Side-chain choices for a minibinder against a Hymenobacter cytochrome c domain

The binder covers a patch of the Hymenobacter cytochrome c domain-containing protein where a mostly polar helical surface meets loops bearing charged and hydrophobic side chains. All structures and binding effects here are computed, and none was measured.

Target sequence: MLATATAGCFSNRQNEGATLYQNHCSSCHGEQGEGLRRLIPPVAASDYVARNRAALPCLIRRGMKGDVVVNGIHYNQVMPGHEDLTDSQITNLLNFVQRSWGNQNEPYTVREVSELLQPCHGSDGQ

Starting binder, 63 residues with two helices joined by a loop: NEPTEEDLALKKKQMKKFSLMITKELAKMKKEAEANPNAKISKEEVELIAEDLQKREKKVFKR

Backbone model:
């Protein structure tokens, strides 16, 4: 009996990241990561996402407040958190962003994301 | 990949949440710009942001 295991899921992790971005992020950051004028920073070709790789999992989970500078432009809009996304979903989302729209940054593993989330806020990151 | 009905519903939910947040922020920024001509974001820029948000809403909710 021939085992016909057609594993058509070779790009499933990349597809999930794009779907997560469209479902959770694109309304604010745009379908191409362009942001929203001077209010919402871009994630496309973003020096911030390149420089702050270690902080991004917490940023996704908990959100962000305060001034940030992205590509030389100041932003101060509150970014809400996504505490309902799992470590695996955050990993897939970030890997999509880090390799999309002119970003060419090192991918994460789920283990790395889980470790980066541990100190995030004692209650969820534990 | 084509969006599923669940994908579209989630995107609409996220768009409603973000639209509410941004609309409140724009109203605040508009009052600040009317009171202070040196406000960080001008009245004209507030209007451009609102216009762009409306375009995104239309794409998501499709008339």
């Amino acid at each position: 009996m021939l085992a016909t295991a057609t594993a058509g899921c070779f790009s499933n992790r990349q597809n999930e990241g794009a779907t997560l971005y469209q479902n959770h992020c694109s309304s604010c950051h745009g379908e191409q990561g362009e942001g929203l004028r001077r209010l919402i920073p871009p994630v496309a070709a973003s020096d911030y996402v390149a420089r702050n790789r270690a902080a991004l999992p917490c940023l996704i989970r908990r959100g962000m407040k305060g001034d940030v500078v992205v590509n030389g432009i100041h932003y101060n809009q509150v970014m809400p958190g996504h505490e309902d996304l799992t470590d695996s979903q955050i990993t897939n989302l970030l890997n999509f962003v880090q390799r999309s729209w002119g970003n060419q940054n090192e991918p994460y593993t789920v283990r790395e994301v889980s470790e980066l989330l541990q100190p995030c806020h004692g209650s969820d990151g534990q | 990949n084509e969006p599923t009905e669940e994908d579209l519903a989630l995107k609409k939910k996220q768009m409603k949440k973000f639209s509410l947040m941004i609309t409140k922020e724009l109203a605040k920024m508009k009052k600040e710009a009317e009171a202070n001509p040196n406000a960080k974001i001008s009245k004209e820029e507030v209007e451009l942001i609102a216009e762009d948000l409306q375009k995104r809403e239309k794409k998501v909710f499709k008339r």

Each mutant is built on and compared with the baseline, the best design so far. Substitutions are always in the binder, and target residues are marked as such.

D7, in the first helix, rests against target N23 and hydrogen-bonds to it. What does D7->Q do?

Result: Predicted binding is weaker. Q7 only grazes target T19 and N23, and binder K11 loses its hydrogen bond to target Q22. Glutamine may be too long for this close polar contact.

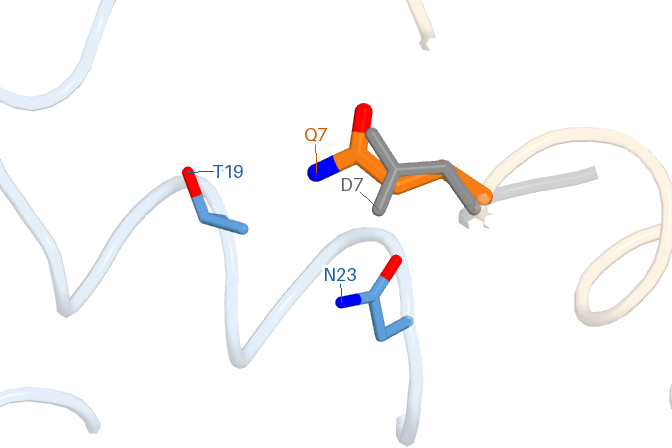
D7->Q beside target T19 and N23, with the old side chain gray, the new one orange and target residues blue. Here and below, any dashes link polar atoms that lie close in one sampled model; only those that persist from model to model count as bonds in the text.

In the second helix, L48 lies against target R37 while D52 forms a salt bridge with it. How does L48->F + D52->E fare?

Result: The calculation strongly disfavors it and yields no reliable bound structure. Two larger side chains may fit poorly around the arginine even with the charge preserved, though either could be responsible.

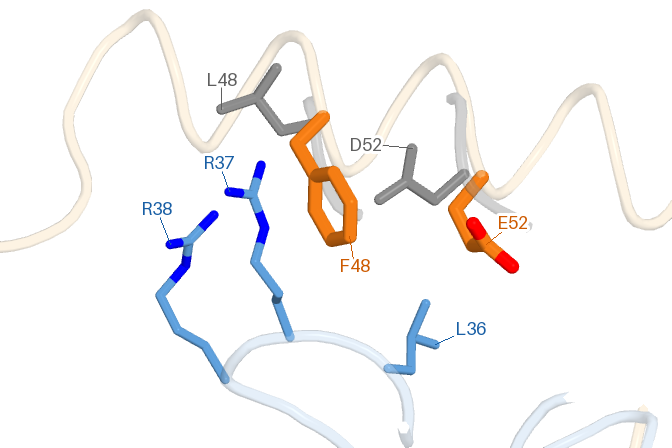
L48->F + D52->E near target L36, R37 and R38.

F18 covers target S27 and C28, I22 touches target L39, and D52 pairs with target R37. What follows from F18->Q + I22->L + D52->S?

Result: This mutant is far less likely to bind, by the model, and its placement is uncertain. Losing both a nonpolar contact and a charge pair is a plausible cause.

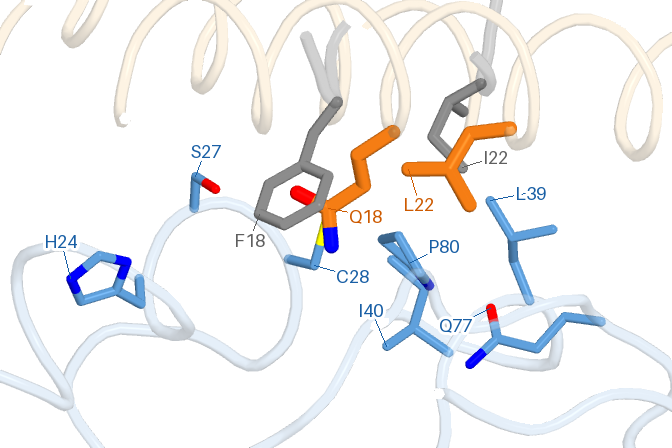
F18->Q + I22->L amid target S27, C28, L39 and I40.

E45, in the second helix, leans on target R38. What is the effect of E45->Y?

Result: Predicted binding is about the same, so E45 stays. The tyrosine contacts target R37 and R38 and hydrogen-bonds to the latter's backbone, but these additions bring no evident benefit.

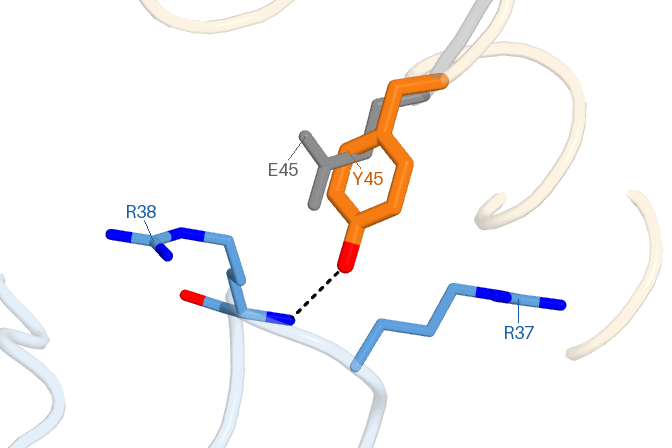
E45->Y next to target R37 and R38.

D7 hydrogen-bonds to target N23, while E25 and the loop residue K40 just reach target Q77 and R38, respectively. What about D7->S + E25->T + K40->Y?

Result: The calculation has no clear preference, and the baseline stands. S7 keeps the bond to target N23, T25 bonds to target Q77, and Y40 makes only glancing contacts. A short polar side chain may suffice at position 7.

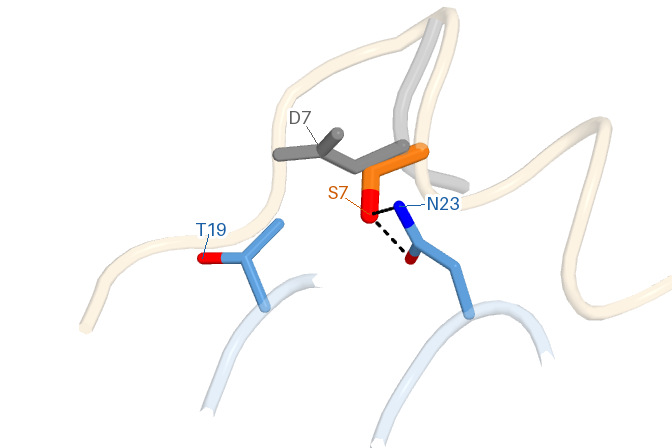
D7->S beside target T19 and N23.

In the first helix, Q14 skims target N23, H24 and S27, and M29 rests on target L39. How does Q14->N + M29->L compare?

Result: The pair is expected to enhance affinity and enters the baseline. N14 hydrogen-bonds to the backbone of target N23, while L29 hardly reaches target L39. The shorter amide seems better placed, although neither substitution is tested alone.

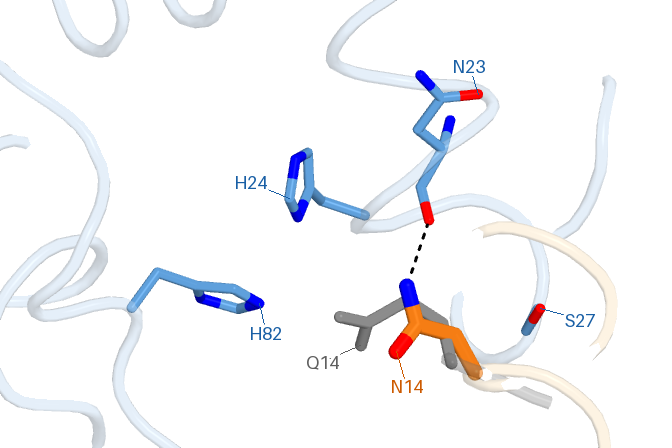
Q14->N among target N23, H24, S27 and H82.

D7 and N14 both bond to target N23, and I49 in the second helix nestles among target L36, R37 and L39. What happens with D7->L + N14->Q + I49->E?

Result: Predicted binding is much weaker. Both hydrogen bonds to target N23 disappear. E49 bonds to the backbone of target R38 but leaves target L36, and a charge among these leucines probably adds to the cost.

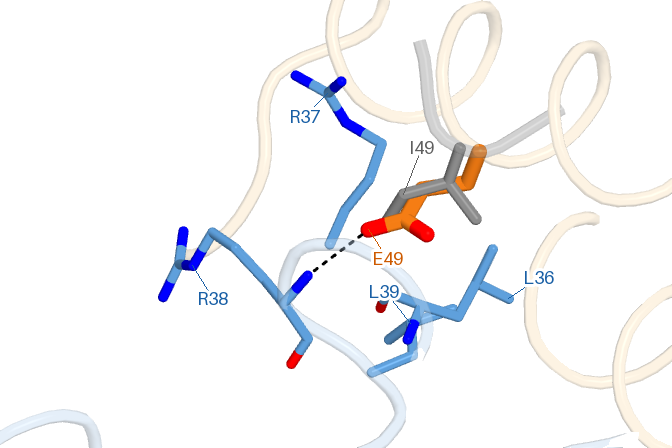
I49->E against target L36, R37, R38 and L39.

K11 bonds to target Q22 and pairs with target E31, E32 has no lasting contact, and L48 meets target R37 through packing and a backbone hydrogen bond. What does K11->R + E32->K + L48->A do?

Result: It is expected to hurt badly. The model finds no dependable binding arrangement, so contacts cannot show which substitution is responsible.

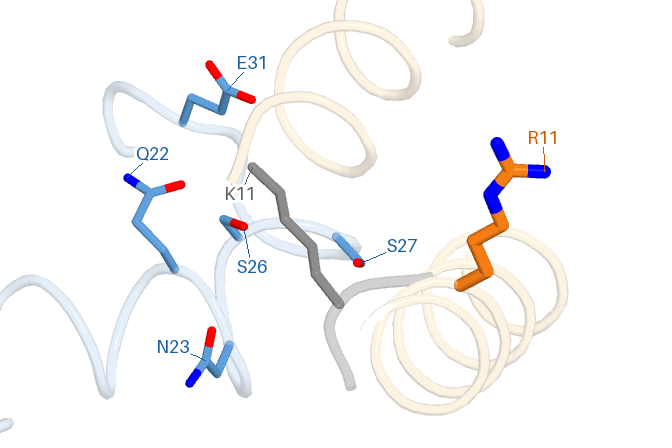
K11->R, overlaid on the earlier design's pose, near target Q22, N23 and E31.

L10 touches target N23, and D52 pairs with target R37. R56 forms a salt bridge with target E34 and bonds to the backbone of target S27, C28 and G35. How does L10->Y + D52->R + R56->H fare?

Result: The mutant is heavily disfavored by the calculation, with no trustworthy pose. R52 would probably repel target R37, and histidine is unlikely to reproduce the reach and hydrogen bonds of R56.

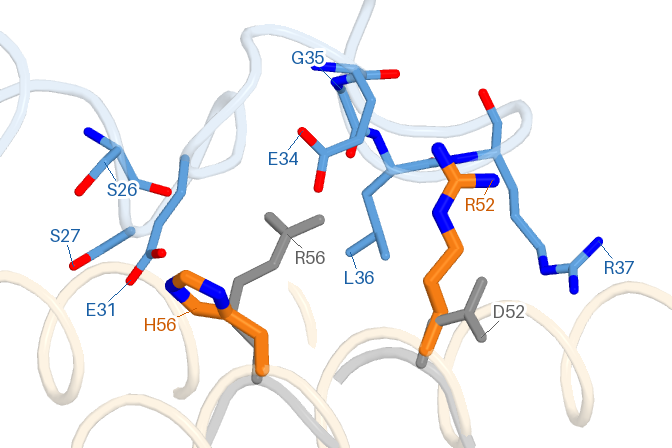
D52->R + R56->H, overlaid on the earlier design's pose, near target S27, E34, G35 and R37.

M21, in the first helix, brushes target Q77. What follows from M21->G?

Result: The substitution is expected to reduce affinity. G21 makes no lasting contact, and binder I41 slips off target R38. Glycine's flexibility may destabilize the helix, which could matter more than the small contact lost.

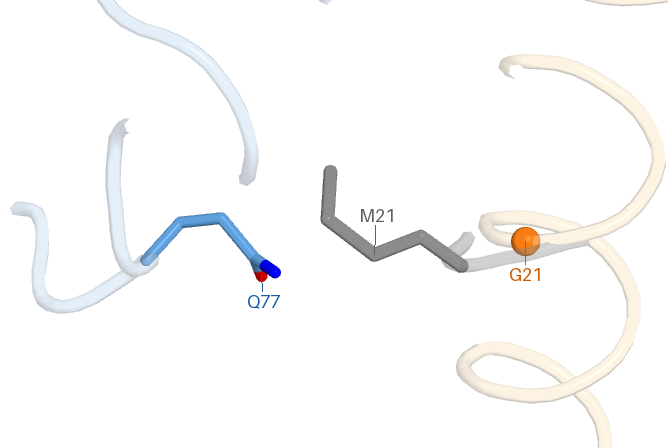
M21->G near target Q77.

R56, in the second helix, links target E34 with the backbone of target S27, C28 and G35. What is the effect of R56->Y?

Result: By the model, binding is less likely. Tyrosine lies against target G30 and L36 and hydrogen-bonds to target E34 and G35. This apparently cannot replace the salt bridge and the bonds to target S27 and C28.

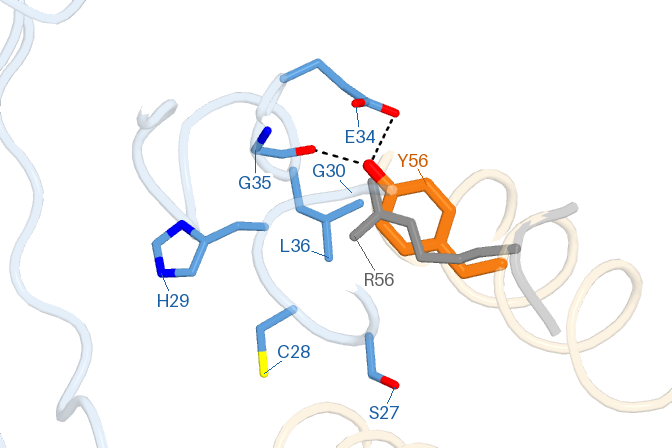
R56->Y with target S27, C28, G30, E34, G35 and L36.

K11, in the first helix, engages target Q22 and E31. What does K11->R do alone?

Result: Predicted binding is stronger, and R11 joins the baseline. It lies along target Q22 and N23 and hydrogen-bonds to the latter, while binder R63 picks up a salt bridge with target E31. The broad guanidinium group may suit these amides. The earlier loss with R11 therefore seems to involve E32->K, L48->A or the combination.

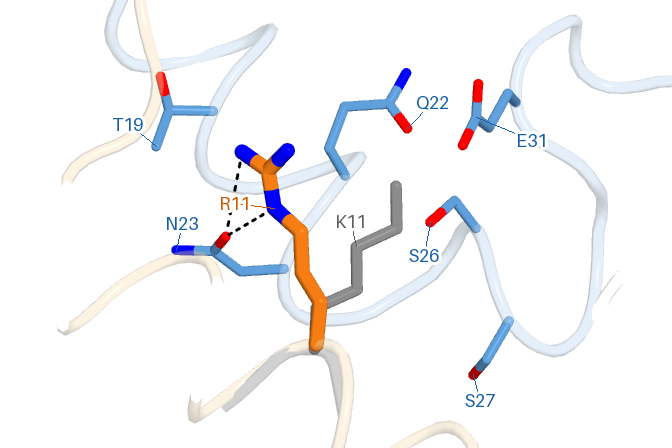
K11->R beside target Q22, N23 and E31.

L20 has no regular target partner, and the terminal R63 pairs with target E31. How does L20->K + R63->Q compare?

Result: Expected affinity hardly moves, and neither is kept. K20 stays uninvolved and Q63 only grazes target E31, suggesting that the terminal salt bridge is dispensable.

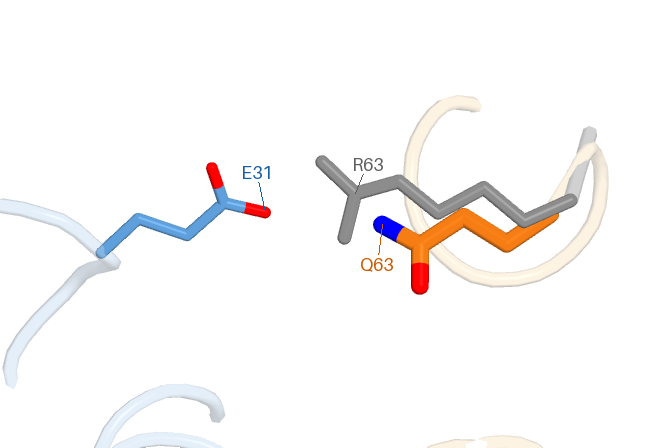
R63->Q near target E31.

I41, in the loop, sits against target R38, while E32 and K62 lack stable contacts. What about E32->Q + I41->F + K62->S?

Result: The calculation favors this mutant, which becomes the baseline. Target R38 now rests against F41 and gains a backbone hydrogen bond with binder K40 and a salt bridge with binder E45. The ring may help position the arginine, but Q32 and S62, though still out of contact, could contribute indirectly.

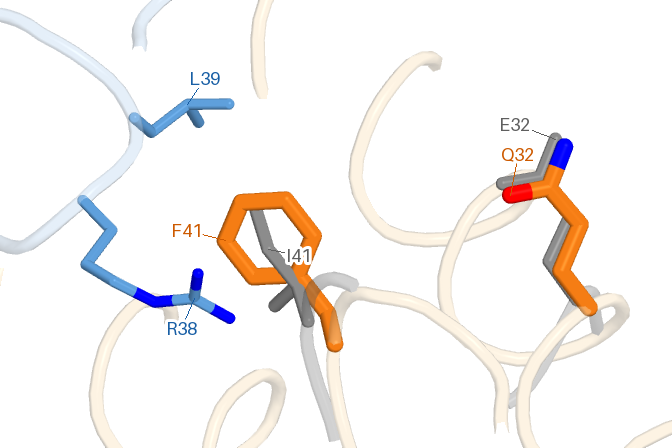
E32->Q + I41->F with target R38 and L39.

F18, in the first helix, now spans target S27, C28, L36 and I40. What happens with F18->V?

Result: Predicted binding is essentially unchanged, and F18 remains. Valine still covers target S27 and C28, while binder I22 shifts from target L39 to target L36 and I40, perhaps compensating for the missing ring.

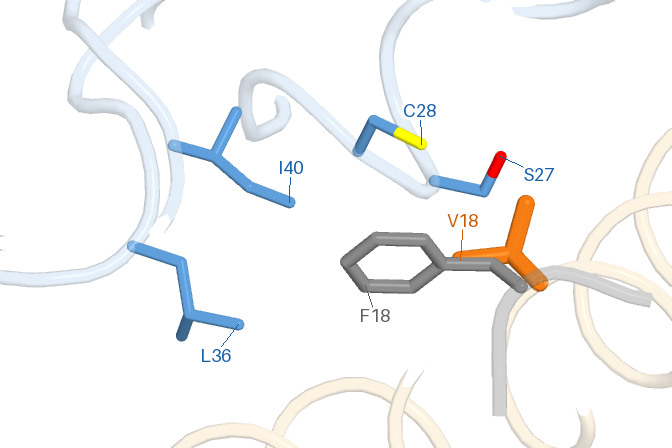
F18->V amid target S27, C28, L36 and I40.

K59, late in the second helix, lies against target E31 in a salt bridge. What does K59->Y do?

Result: It is expected neither to help nor to hurt, so K59 stays. Tyrosine keeps the contact and hydrogen-bonds to the glutamate, apparently an even trade.

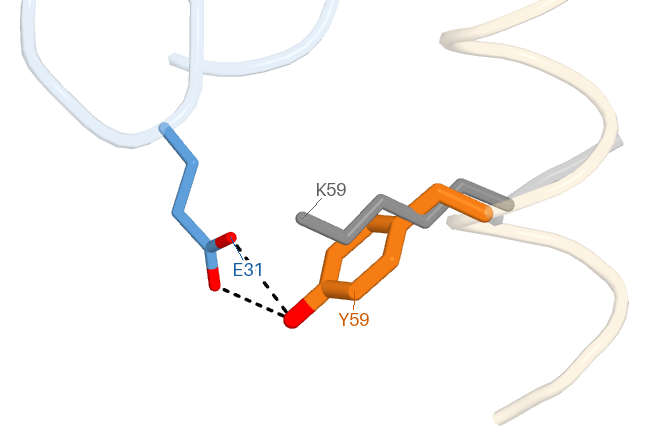
K59->Y beside target E31.

M21 skims target Q77, T23 has no consistent partner, and L48 touches target R37. How does M21->R + T23->S + L48->A fare?

Result: The calculation rates it level with the baseline, which is retained. R21 bonds to the backbone of target V78, S23 stays uninvolved, and A48 still meets target R37. Alanine seems tolerable here, unless the new bond masks a loss.

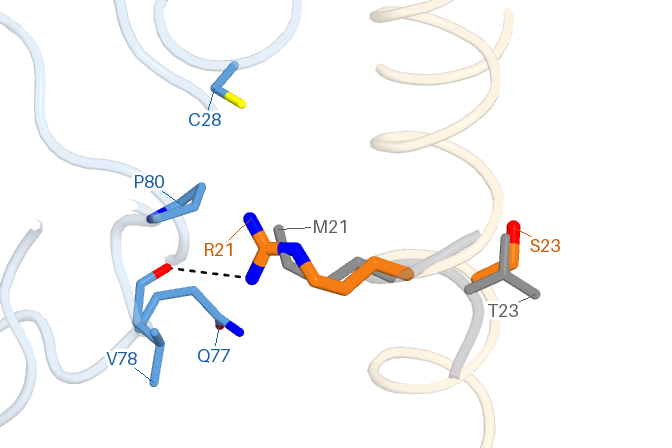
M21->R + T23->S near target C28, Q77, V78 and P80.

K40, in the loop, makes a backbone hydrogen bond to target R38. What is the effect of K40->A?

Result: Binding is about as likely as before, by the model, and K40 is kept. Alanine preserves the bond, presumably because it needs no particular side chain.

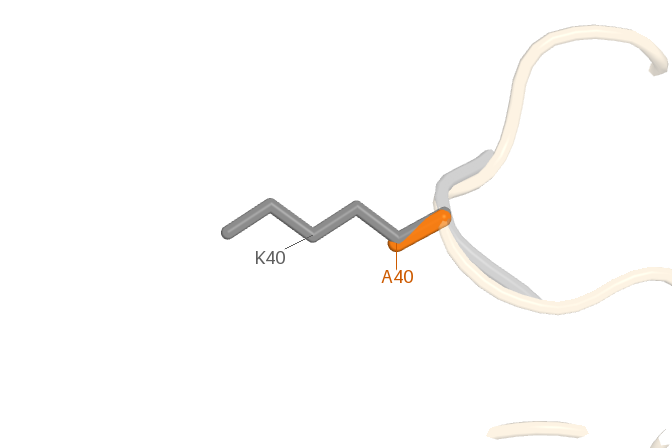
K40->A, with no target residue near enough to draw.

The best design overall carries K11->R + Q14->N + M29->L + E32->Q + I41->F + K62->S. Its predicted binding is far stronger than the starting binder's, and its interface is modelled with confidence.

Final sequence: NEPTEEDLALRKKNMKKFSLMITKELAKLKKQAEANPNAKFSKEEVELIAEDLQKREKKVFSR

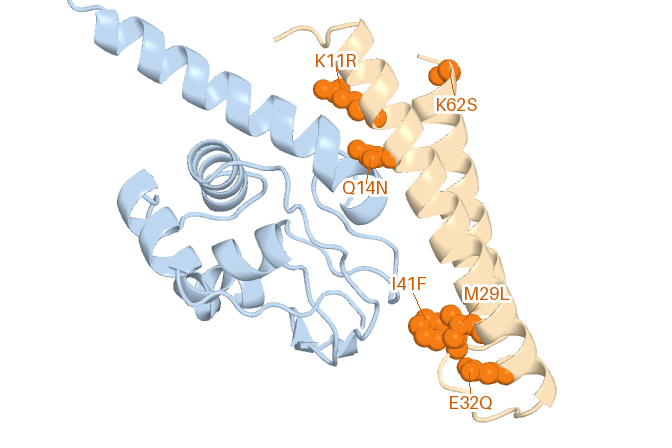
The final complex, with the target pale blue, the binder pale orange and side chains that differ from the start as orange spheres.

On the target's helical surface, the predictions favor hydrogen bonds around target N23: a short polar residue at binder position 7, arginine at 11 and probably asparagine at 14. Nonpolar side chains at 15, 18, 22 and 49 cover target S27, C28, L36, L39 and I40, with either phenylalanine or valine serving at 18.

Along the target's loops, they favor arginine at 56 for target E34 and the nearby backbone. Evidence from combined substitutions also supports aspartate at 52 for target R37 and phenylalanine at 41 for target R38. Positions 40, 45, 59 and 63 each tolerate the alternatives tried.

The calculations argue against glutamine at 7, glycine at 21 and tyrosine at 56. Less directly, they discourage a charge at 49, a positive residue at 52, and enlarging 48 and 52 together.